Engineer: How does a nanobody grip a helical surface crowded with charged side chains, mostly glutamates mixed with arginines and lysines? The target is a zinc transporter from a Deltaproteobacteria bacterium, possibly just one domain of it.

Target: MSDNAGGSHRHHHNHHHEHSHSHGEMSVRDKLEKLLDHWQHHNEDHAKSFEDWEKRAREEGLEDVARALAKAAELTREINAELSEALEKIKSK

Starting nanobody: DVQLVESGGGLVQAGGSLRVSCAASGRTKYLATMGWFRQAPGKEREFVAAINLDSGSTYYADSVKGRFTISRDSAKNTVYLQMNSLKPEDTAVYYCAATYIASEFYVREADSYKYWGQGTQVTVSS

Predicted starting complex, target first:
Amino acid sequence: MSDNAGGSHRHHHNHHHEHSHSHGEMSVRDKLEKLLDHWQHHNEDHAKSFEDWEKRAREEGLEDVARALAKAAELTREINAELSEALEKIKSK
Amino acid sequence: DVQLVESGGGLVQAGGSLRVSCAASGRTKYLATMGWFRQAPGKEREFVAAINLDSGSTYYADSVKGRFTISRDSAKNTVYLQMNSLKPEDTAVYYCAATYIASEFYVREADSYKYWGQGTQVTVSS
């Protein structure tokens, strides 16, 4: 993802705050929130790709491969269900 | 965890109509397909209908094509089964089911579904 937050109008003041996350530093929580969102999007792309190739594998008579790809897509969506719950928990704090 | 709650079952005369509903709650965001299965006394549970929650694609058992319609609400958390031209042979417990599988080749199989409701009775009298 492009970091295009340029054009900051703020003059950054260096404040020595223990555990401060105000202006120049992304906290672990802020980083996790962004990652949990990004991982979900990437995983959904993978799940769709697994299903596209499941169809192609079936057309080639590769039934066991097709079933494995369908299972991979299913598990990928289950992973996203966990990531979505984690994101909900961070946002509620 | 996903909870599925069916409603709308009941007693209806042959030739009549009935609509059953299934509301999904909990961690529903990535569910891919919801569907309906039914089980009559002494018989195996059988596929009735399914809908892909993202695309809206629908699938039906041959025995219900033209009579039953599956649909979903705009929030994609509730599915409906409109049952028209009901026959005594449609008498069964109707189960809602949900899965992360979107493949059209596997959504007719009960083993593909991870979550199940408790069922709602539909009885068609002659």
């Amino acid at each position: 993802m492009s970091d295009n937050a340029g054009g900051s109008h703020r003059h950054h003041h260096n404040h020595h705050h223990e555990h401060s996350h105000s202006h120049g530093e992304m906290s672990v929580r802020d980083k996790l929130e962004k990652l949990l969102d990004h991982w979900q999007h990437h995983n959904e792309d993978h799940a769709k790709s697994f299903e596209d190739w499941e169809k192609r594998a079936r057309e080639e008579g590769l039934e066991d491969v097709a079933r494995a790809l369908a299972k991979a897509a299913e598990l990928t969506r289950e992973i996203n269900a966990e990531l979505s719950e984690a994101l909900e928990k961070i946002k509620s704090k | 965890d996903v909870q599925l709650v069916e409603s709308g079952g009941g007693l209806v005369q042959a030739g009549g109509s009935l609509r059953v509903s299934c509301a999904a709650s909990g961690r529903t965001k990535y569910l891919a397909t919801m569907g309906w299965f039914r089980q009559a006394p002494g018989k195996e549970r059988e596929f009735v209908a399914a809908i892909n929650l993202d695309s809206g694609s629908t699938y039906y058992a041959d025995s219900v094509k033209g009579r039953f319609t599956i649909s979903r609400d705009s929030a994609k958390n509730t599915v409906y089964l409109q049952m028209n031209s009901l026959k005594p042979e449609d008498t069964a417990v109707y189960y809602c089911a949900a899965t992360y599988i979107a493949s059209e080749f596997y959504v007719r199989e009960a083993d593909s579904y991870k979550y199940w409701g408790q069922g709602t009775q539909v009885t068609v009298s002659s």

Analyst: It has to replace the water around those charges with suitable partners. All structures and binding effects here are computed by a model, not measured. Numbering is sequential along each chain, with no antibody scheme.

Engineer: The first mutant changes the binder's CDR3: Tyr100 to Ile, Phe105 to Pro and Tyr106 to Trp. What do the original residues touch?

Analyst: Tyr100 lies against target Glu74, Arg77, Glu78 and Ala81, its backbone hydrogen-bonding to Arg77. Phe105 rests on target Arg58, while Tyr106 hydrogen-bonds to that arginine and touches target Arg67 and Ala70. Predicted binding is far weaker. No reliable bound arrangement emerges, and no single substitution can be blamed.

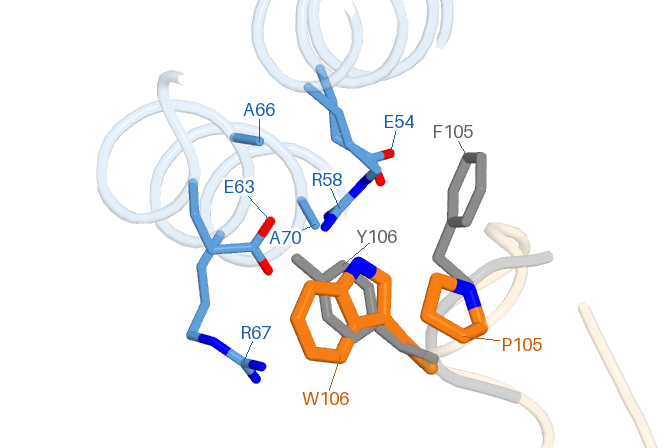
Tyr106 to Trp and Phe105 to Pro, overlaid on the earlier pose near target Arg58 and Arg67, with old side chains gray, new ones orange and target residues blue. In every panel, a dashed line is a polar contact in that particular model; the text counts only contacts that most of the models share.

Engineer: What about Tyr100 to Phe, Ser103 to His and Phe105 to Lys?

Analyst: Besides the two rings just described, this replaces Ser103, which hydrogen-bonds to target Glu54. The predicted loss is large, and the binder's placement becomes uncertain. Lysine may be repelled by target Arg58, though that effect isn't isolated.

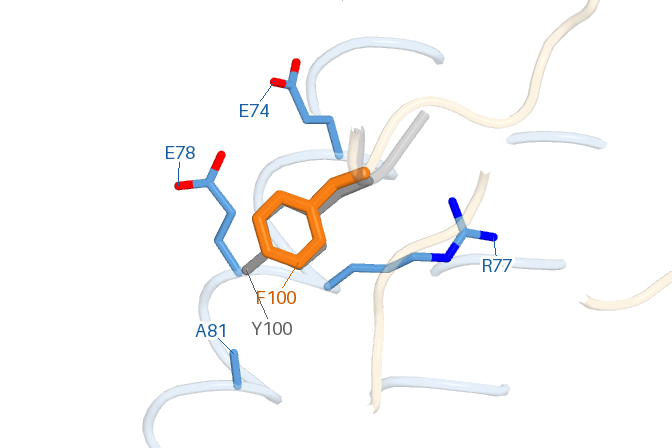
Tyr100 to Phe beside target Glu74, Arg77, Glu78 and Ala81.

Engineer: And Ser103 to Phe with Phe105 to Glu?

Analyst: These residues meet target Glu54 and Arg58, respectively. Predicted affinity is much lower, with no dependable pose. Glutamate could in principle pair with the arginine, but the mutant gives up both a hydroxyl and a ring's packing.

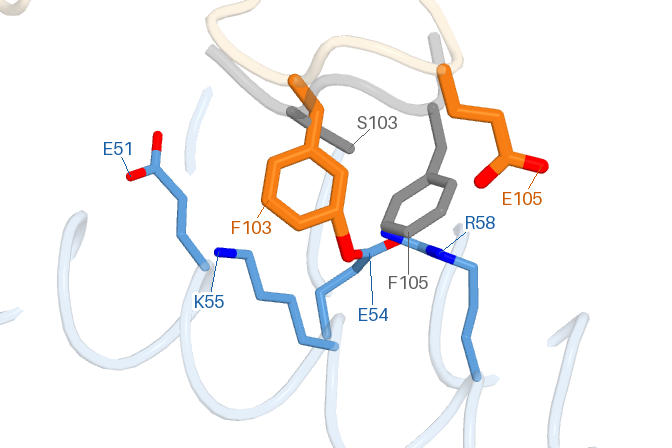
Ser103 to Phe and Phe105 to Glu near target Glu54 and Arg58.

Engineer: How does Tyr30 to Ser fare with Tyr100 to Pro?

Analyst: Tyr30, in CDR1, hydrogen-bonds to target Gln40 and leans on Asn80, while Tyr100 covers the patch around target Arg77. The pair is expected to hurt badly. The complex can't be placed with confidence, perhaps because two broad contact surfaces vanish and proline constrains the loop.

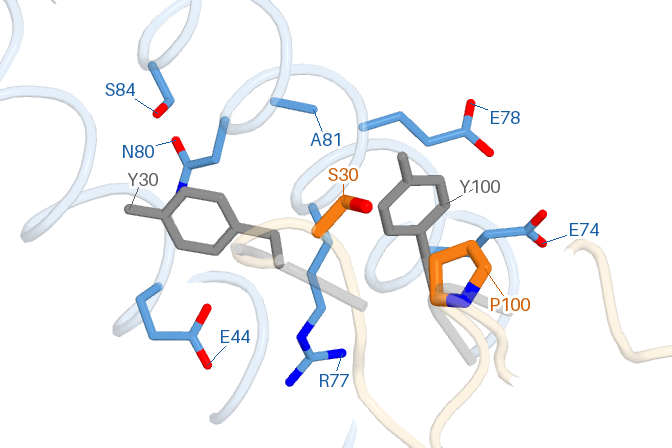
Tyr30 to Ser and Tyr100 to Pro near target Arg77, Asn80 and Ala81.

Engineer: What happens with Phe105 to Tyr, Val107 to Ser and Ala110 to Glu?

Analyst: Only Phe105 has a steady contact, with target Arg58. This is a predicted gain, and the mutant becomes the parent sequence. Tyr105 keeps a ring against the arginine, and the other two stay off the target. Binder Tyr106 gains contact with target Ala66 but loses its hydrogen bond to Arg58. A more polar loop may suit this surface, though the contacts don't settle the cause.

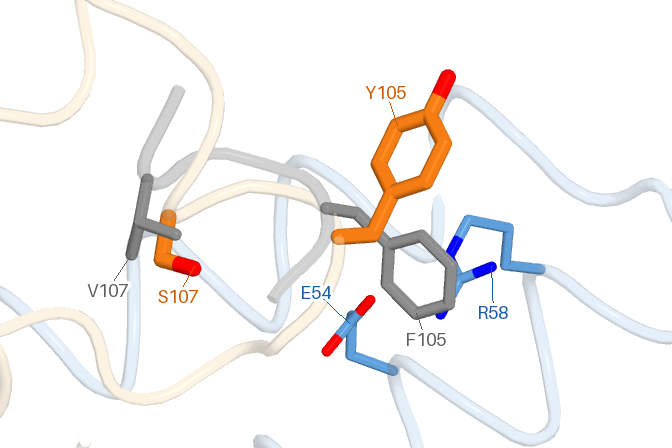
Phe105 to Tyr and Val107 to Ser, with target Glu54 and Arg58.

Engineer: And Tyr100 to Ile alone?

Analyst: In this parent sequence, the tyrosine spans target Glu74, Arg77 and Glu78. Predicted binding is much weaker, and no trustworthy pose remains. A short, branched side chain probably can't cover those long residues as tyrosine does.

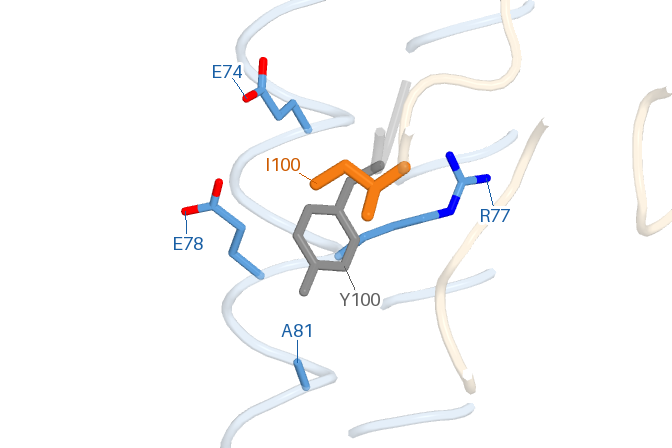
Tyr100 to Ile beside target Glu74, Arg77 and Glu78.

Engineer: Take Arg27 to Tyr, Ile101 to Leu and Ala102 to Ser.

Analyst: Arg27, in CDR1, forms salt bridges with target Glu82 and Glu85 and hydrogen-bonds to the Ala81 backbone. Ile101 touches target Glu74, and Ala102's backbone bonds to target Glu51. The result is a large predicted loss. Tyr27 rests on target Glu85 and Glu88 without charge pairing, Leu101 adds target Ala70, and Ser102 only grazes Glu51 and Arg77. The lost polar bonds plausibly outweigh the new packing.

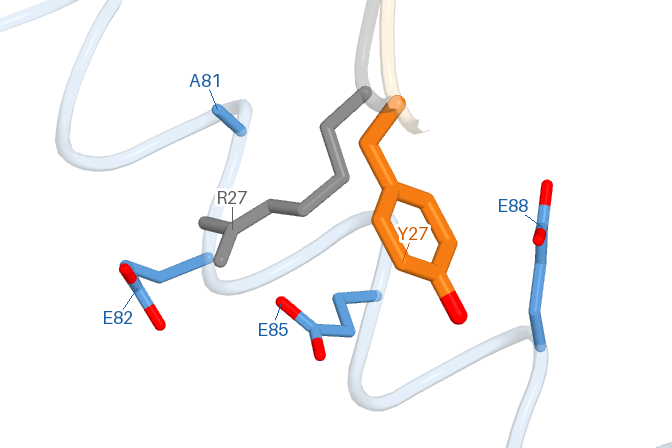
Arg27 to Tyr near target Glu82, Glu85 and Glu88.

Engineer: What does Glu104 to Ala do?

Analyst: Glu104 has no lasting contact with the target. Predicted affinity is about the same. Alanine finds no partner either, which probably explains it, and the parent sequence stays.

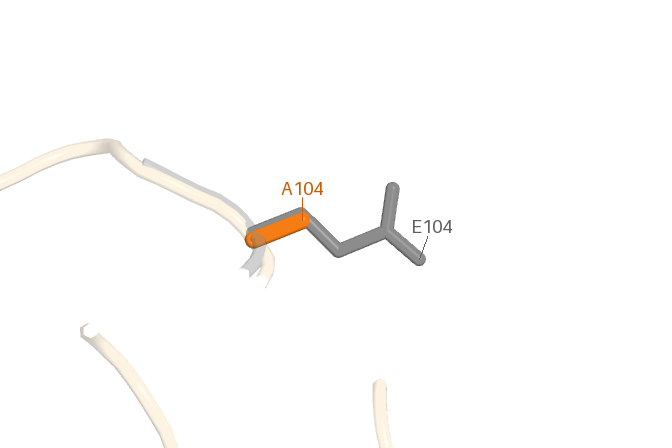
Glu104 to Ala, with no target residue close enough to draw.

Engineer: And Glu109 to Gly?

Analyst: Glu109 makes a salt bridge with target Arg67. Predicted binding hardly changes. The bridge disappears, as does binder Arg27's packing against target Glu85, so these contacts may contribute little. Glu109 is retained.

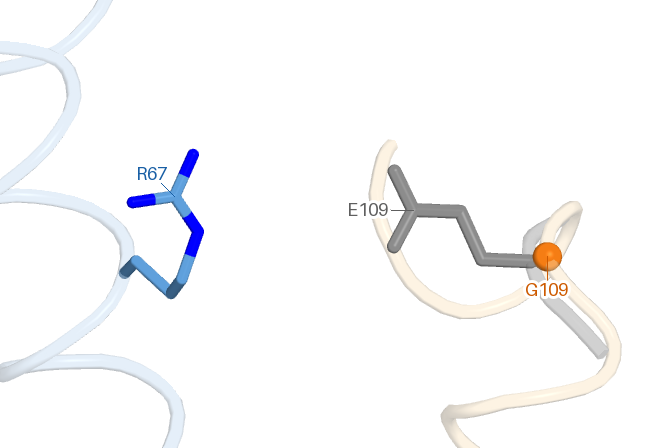
Glu109 to Gly near target Arg67.

Engineer: How about Arg27 to Trp, Tyr30 to His and Ala102 to Asn?

Analyst: The originals bond to target Glu82 and Glu85, to Gln40, and to Glu51, respectively. Replacing them is expected to hurt greatly. The binding geometry is unresolved, possibly because several polar anchors are disturbed at once.

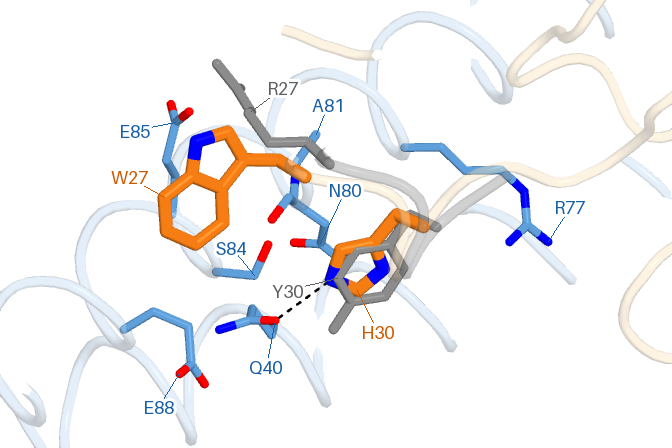
Tyr30 to His and Arg27 to Trp near target Gln40, Asn80 and Glu85.

Engineer: What about Ile101 to Val?

Analyst: Isoleucine sits against target Glu74. Predicted affinity is essentially level. Valine keeps that contact with similar nonpolar chemistry, and the parent sequence is unchanged.

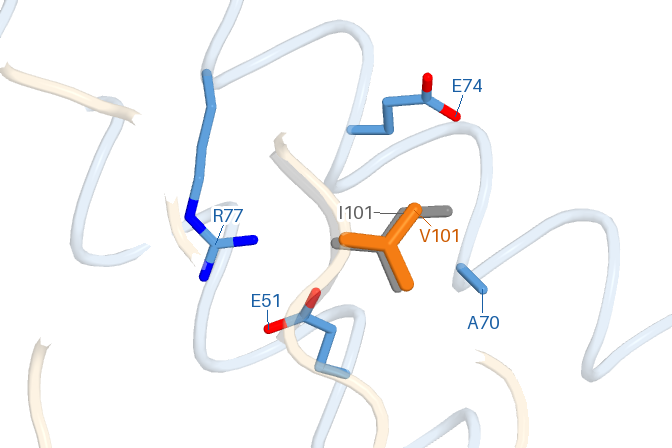
Ile101 to Val near target Ala70 and Glu74.

Engineer: And Ile101 to Ser?

Analyst: The starting point is the same contact with target Glu74. Predicted binding is stronger, making this the parent sequence. Ser101 just brushes target Glu51, Ala70, Glu74 and Arg77. Binder Tyr106 gains a hydrogen bond to target Glu63, while Arg27 loses packing against target Glu85. A small polar residue probably fits among these charges more easily than a greasy one.

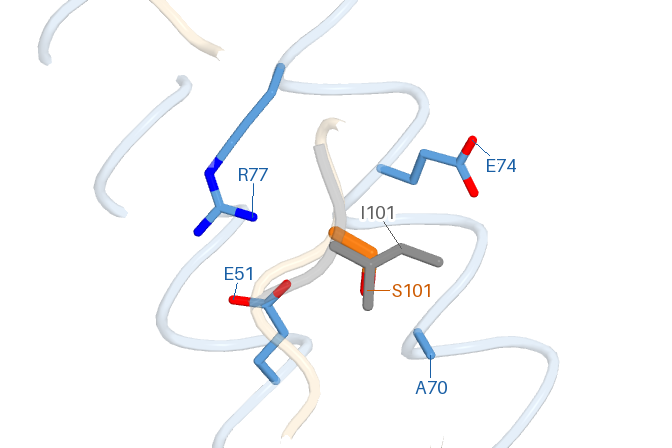
Ile101 to Ser among target Glu51, Ala70, Glu74 and Arg77.

Engineer: What comes of Thr99 to Arg with Ser103 to Arg?

Analyst: Thr99 skims target Glu74, and Ser103 hydrogen-bonds to target Glu54. Predicted affinity is far lower. Arg99 still only skims, and Arg103 forms a salt bridge with Glu54 but approaches the target's positive Arg58. Binder Ala32, Ala102 and Tyr106 lose their links to target Arg77, Glu51 and Glu63, respectively. Repulsion and crowding may cost more than the bridge returns.

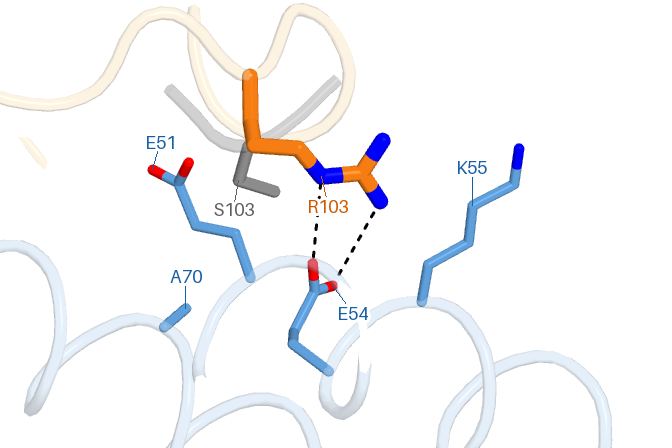
Ser103 to Arg near target Glu51, Glu54 and Lys55.

Engineer: Consider Tyr30 to Asn, Ser101 to Leu and Tyr106 to Asn.

Analyst: Tyr30 bonds to target Gln40, Ser101 makes only light contact, and Tyr106 bonds to target Glu63 while lying across Glu54, Arg58 and Ala66 to Ala70. The predicted loss is large. Asn30 touches target Asn80 and Ala81 but misses Gln40, Leu101 presses between target Glu51 and Glu74, and Asn106 bonds to Glu51 and Glu54. Binder Ser103 switches from Glu54 to Glu51, and Ala32 and Tyr100 lose some packing, suggesting a less favorable seating.

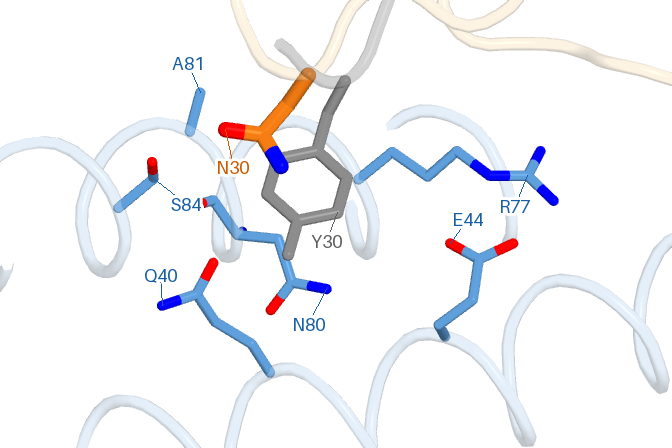
Tyr30 to Asn near target Gln40, Asn80 and Ala81.

Engineer: And Ser103 to Thr?

Analyst: The serine's partner is target Glu54. This substitution is expected to hurt. Threonine nestles against target Glu51, Glu54 and Ala70 without the hydrogen bond. Binder Asp54 gains a salt bridge with target Lys48, but Tyr100 leaves target Ala81. The extra methyl group may push the hydroxyl out of position.

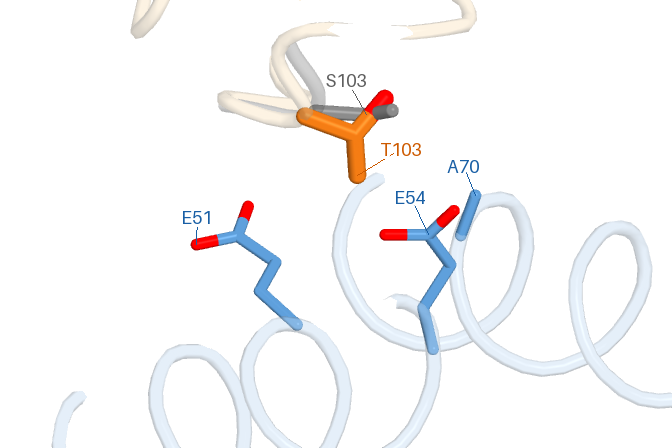
Ser103 to Thr beside target Glu51, Glu54 and Ala70.

Engineer: What about Met34 to Arg with Tyr106 to Val?

Analyst: Met34, in CDR1, has no steady target partner, whereas Tyr106 has its broad patch and its bond to target Glu63. Predicted affinity is higher, and this becomes the parent sequence. Arg34 stays off the target and Val106 touches it only lightly, but binder Tyr105 now reaches target Lys55 and Arg27 packs against target Glu85 again. Less bulk at 106 may let the loop settle, though neither substitution is isolated.

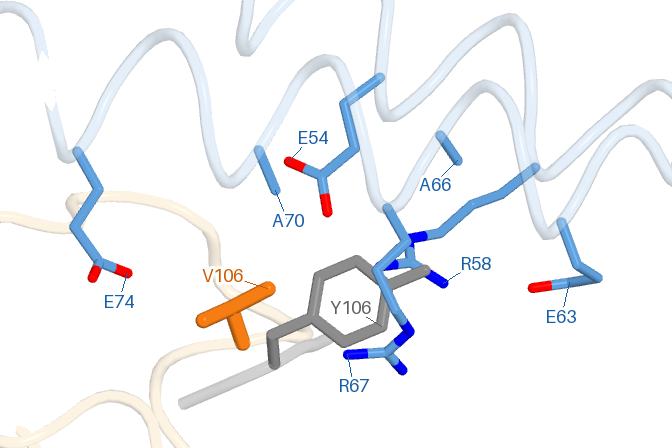
Tyr106 to Val near target Arg58, Glu63 and Ala70.

Engineer: And Ser101 to Tyr?

Analyst: Serine is in light contact with target Glu51, Glu74 and Arg77. Predicted binding is far weaker. The ring lies against target Ala70, Lys71 and Glu74, while binder Tyr105 loses target Lys55. Bulk here probably displaces the loop.

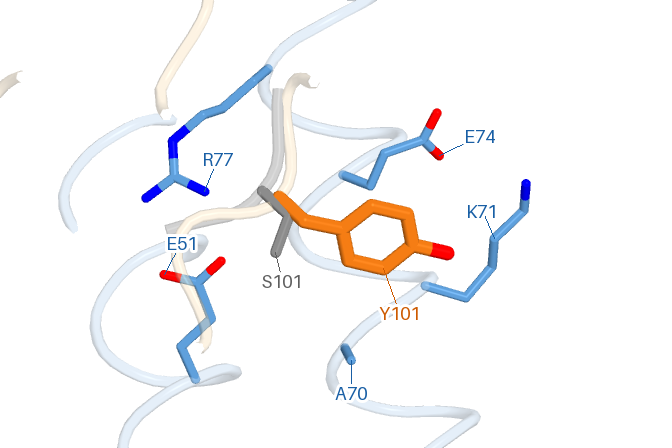
Ser101 to Tyr near target Ala70, Lys71 and Glu74.

Engineer: Which design is best overall?

Analyst: The one carrying Met34 to Arg, Ile101 to Ser, Phe105 to Tyr, Tyr106 to Val, Val107 to Ser and Ala110 to Glu. Its predicted binding is far stronger than the starting nanobody's, with a confidently modelled interface.

Final nanobody: DVQLVESGGGLVQAGGSLRVSCAASGRTKYLATRGWFRQAPGKEREFVAAINLDSGSTYYADSVKGRFTISRDSAKNTVYLQMNSLKPEDTAVYYCAATYSASEYVSREEDSYKYWGQGTQVTVSS

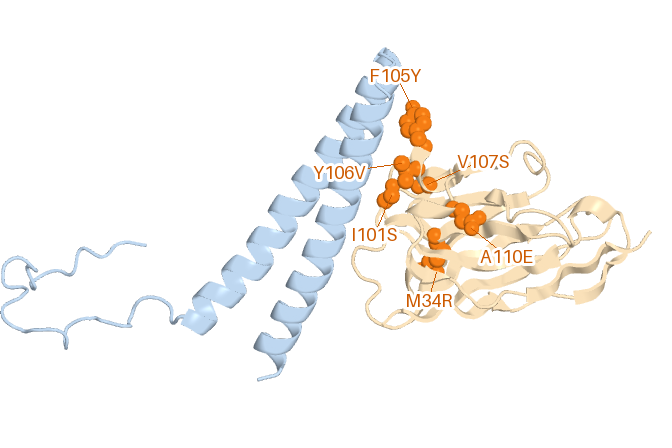
The final complex, with the target pale blue, the binder pale orange and changed side chains as orange spheres.

Engineer: So what does this target want from a binder?

Analyst: The predictions favor tyrosine at binder position 100, across target Glu74 to Ala81, and serine at 101 and 103, the latter bonded to target Glu54. With less direct evidence, they favor Arg27 against target Glu82 and Glu85, Tyr30 at target Gln40, Ala102's backbone bond to target Glu51, and a ring at 105 over target Lys55 and Arg58. Binder Lys114 keeps a salt bridge with target Glu78, but its value is untested. Position 106 can be as small as valine, at least alongside Arg34, and the charges at 104 and 109 appear dispensable. The predictions argue against isoleucine at 100, large side chains at 101, anything bigger than serine at 103, and new salt bridges placed beside a like charge.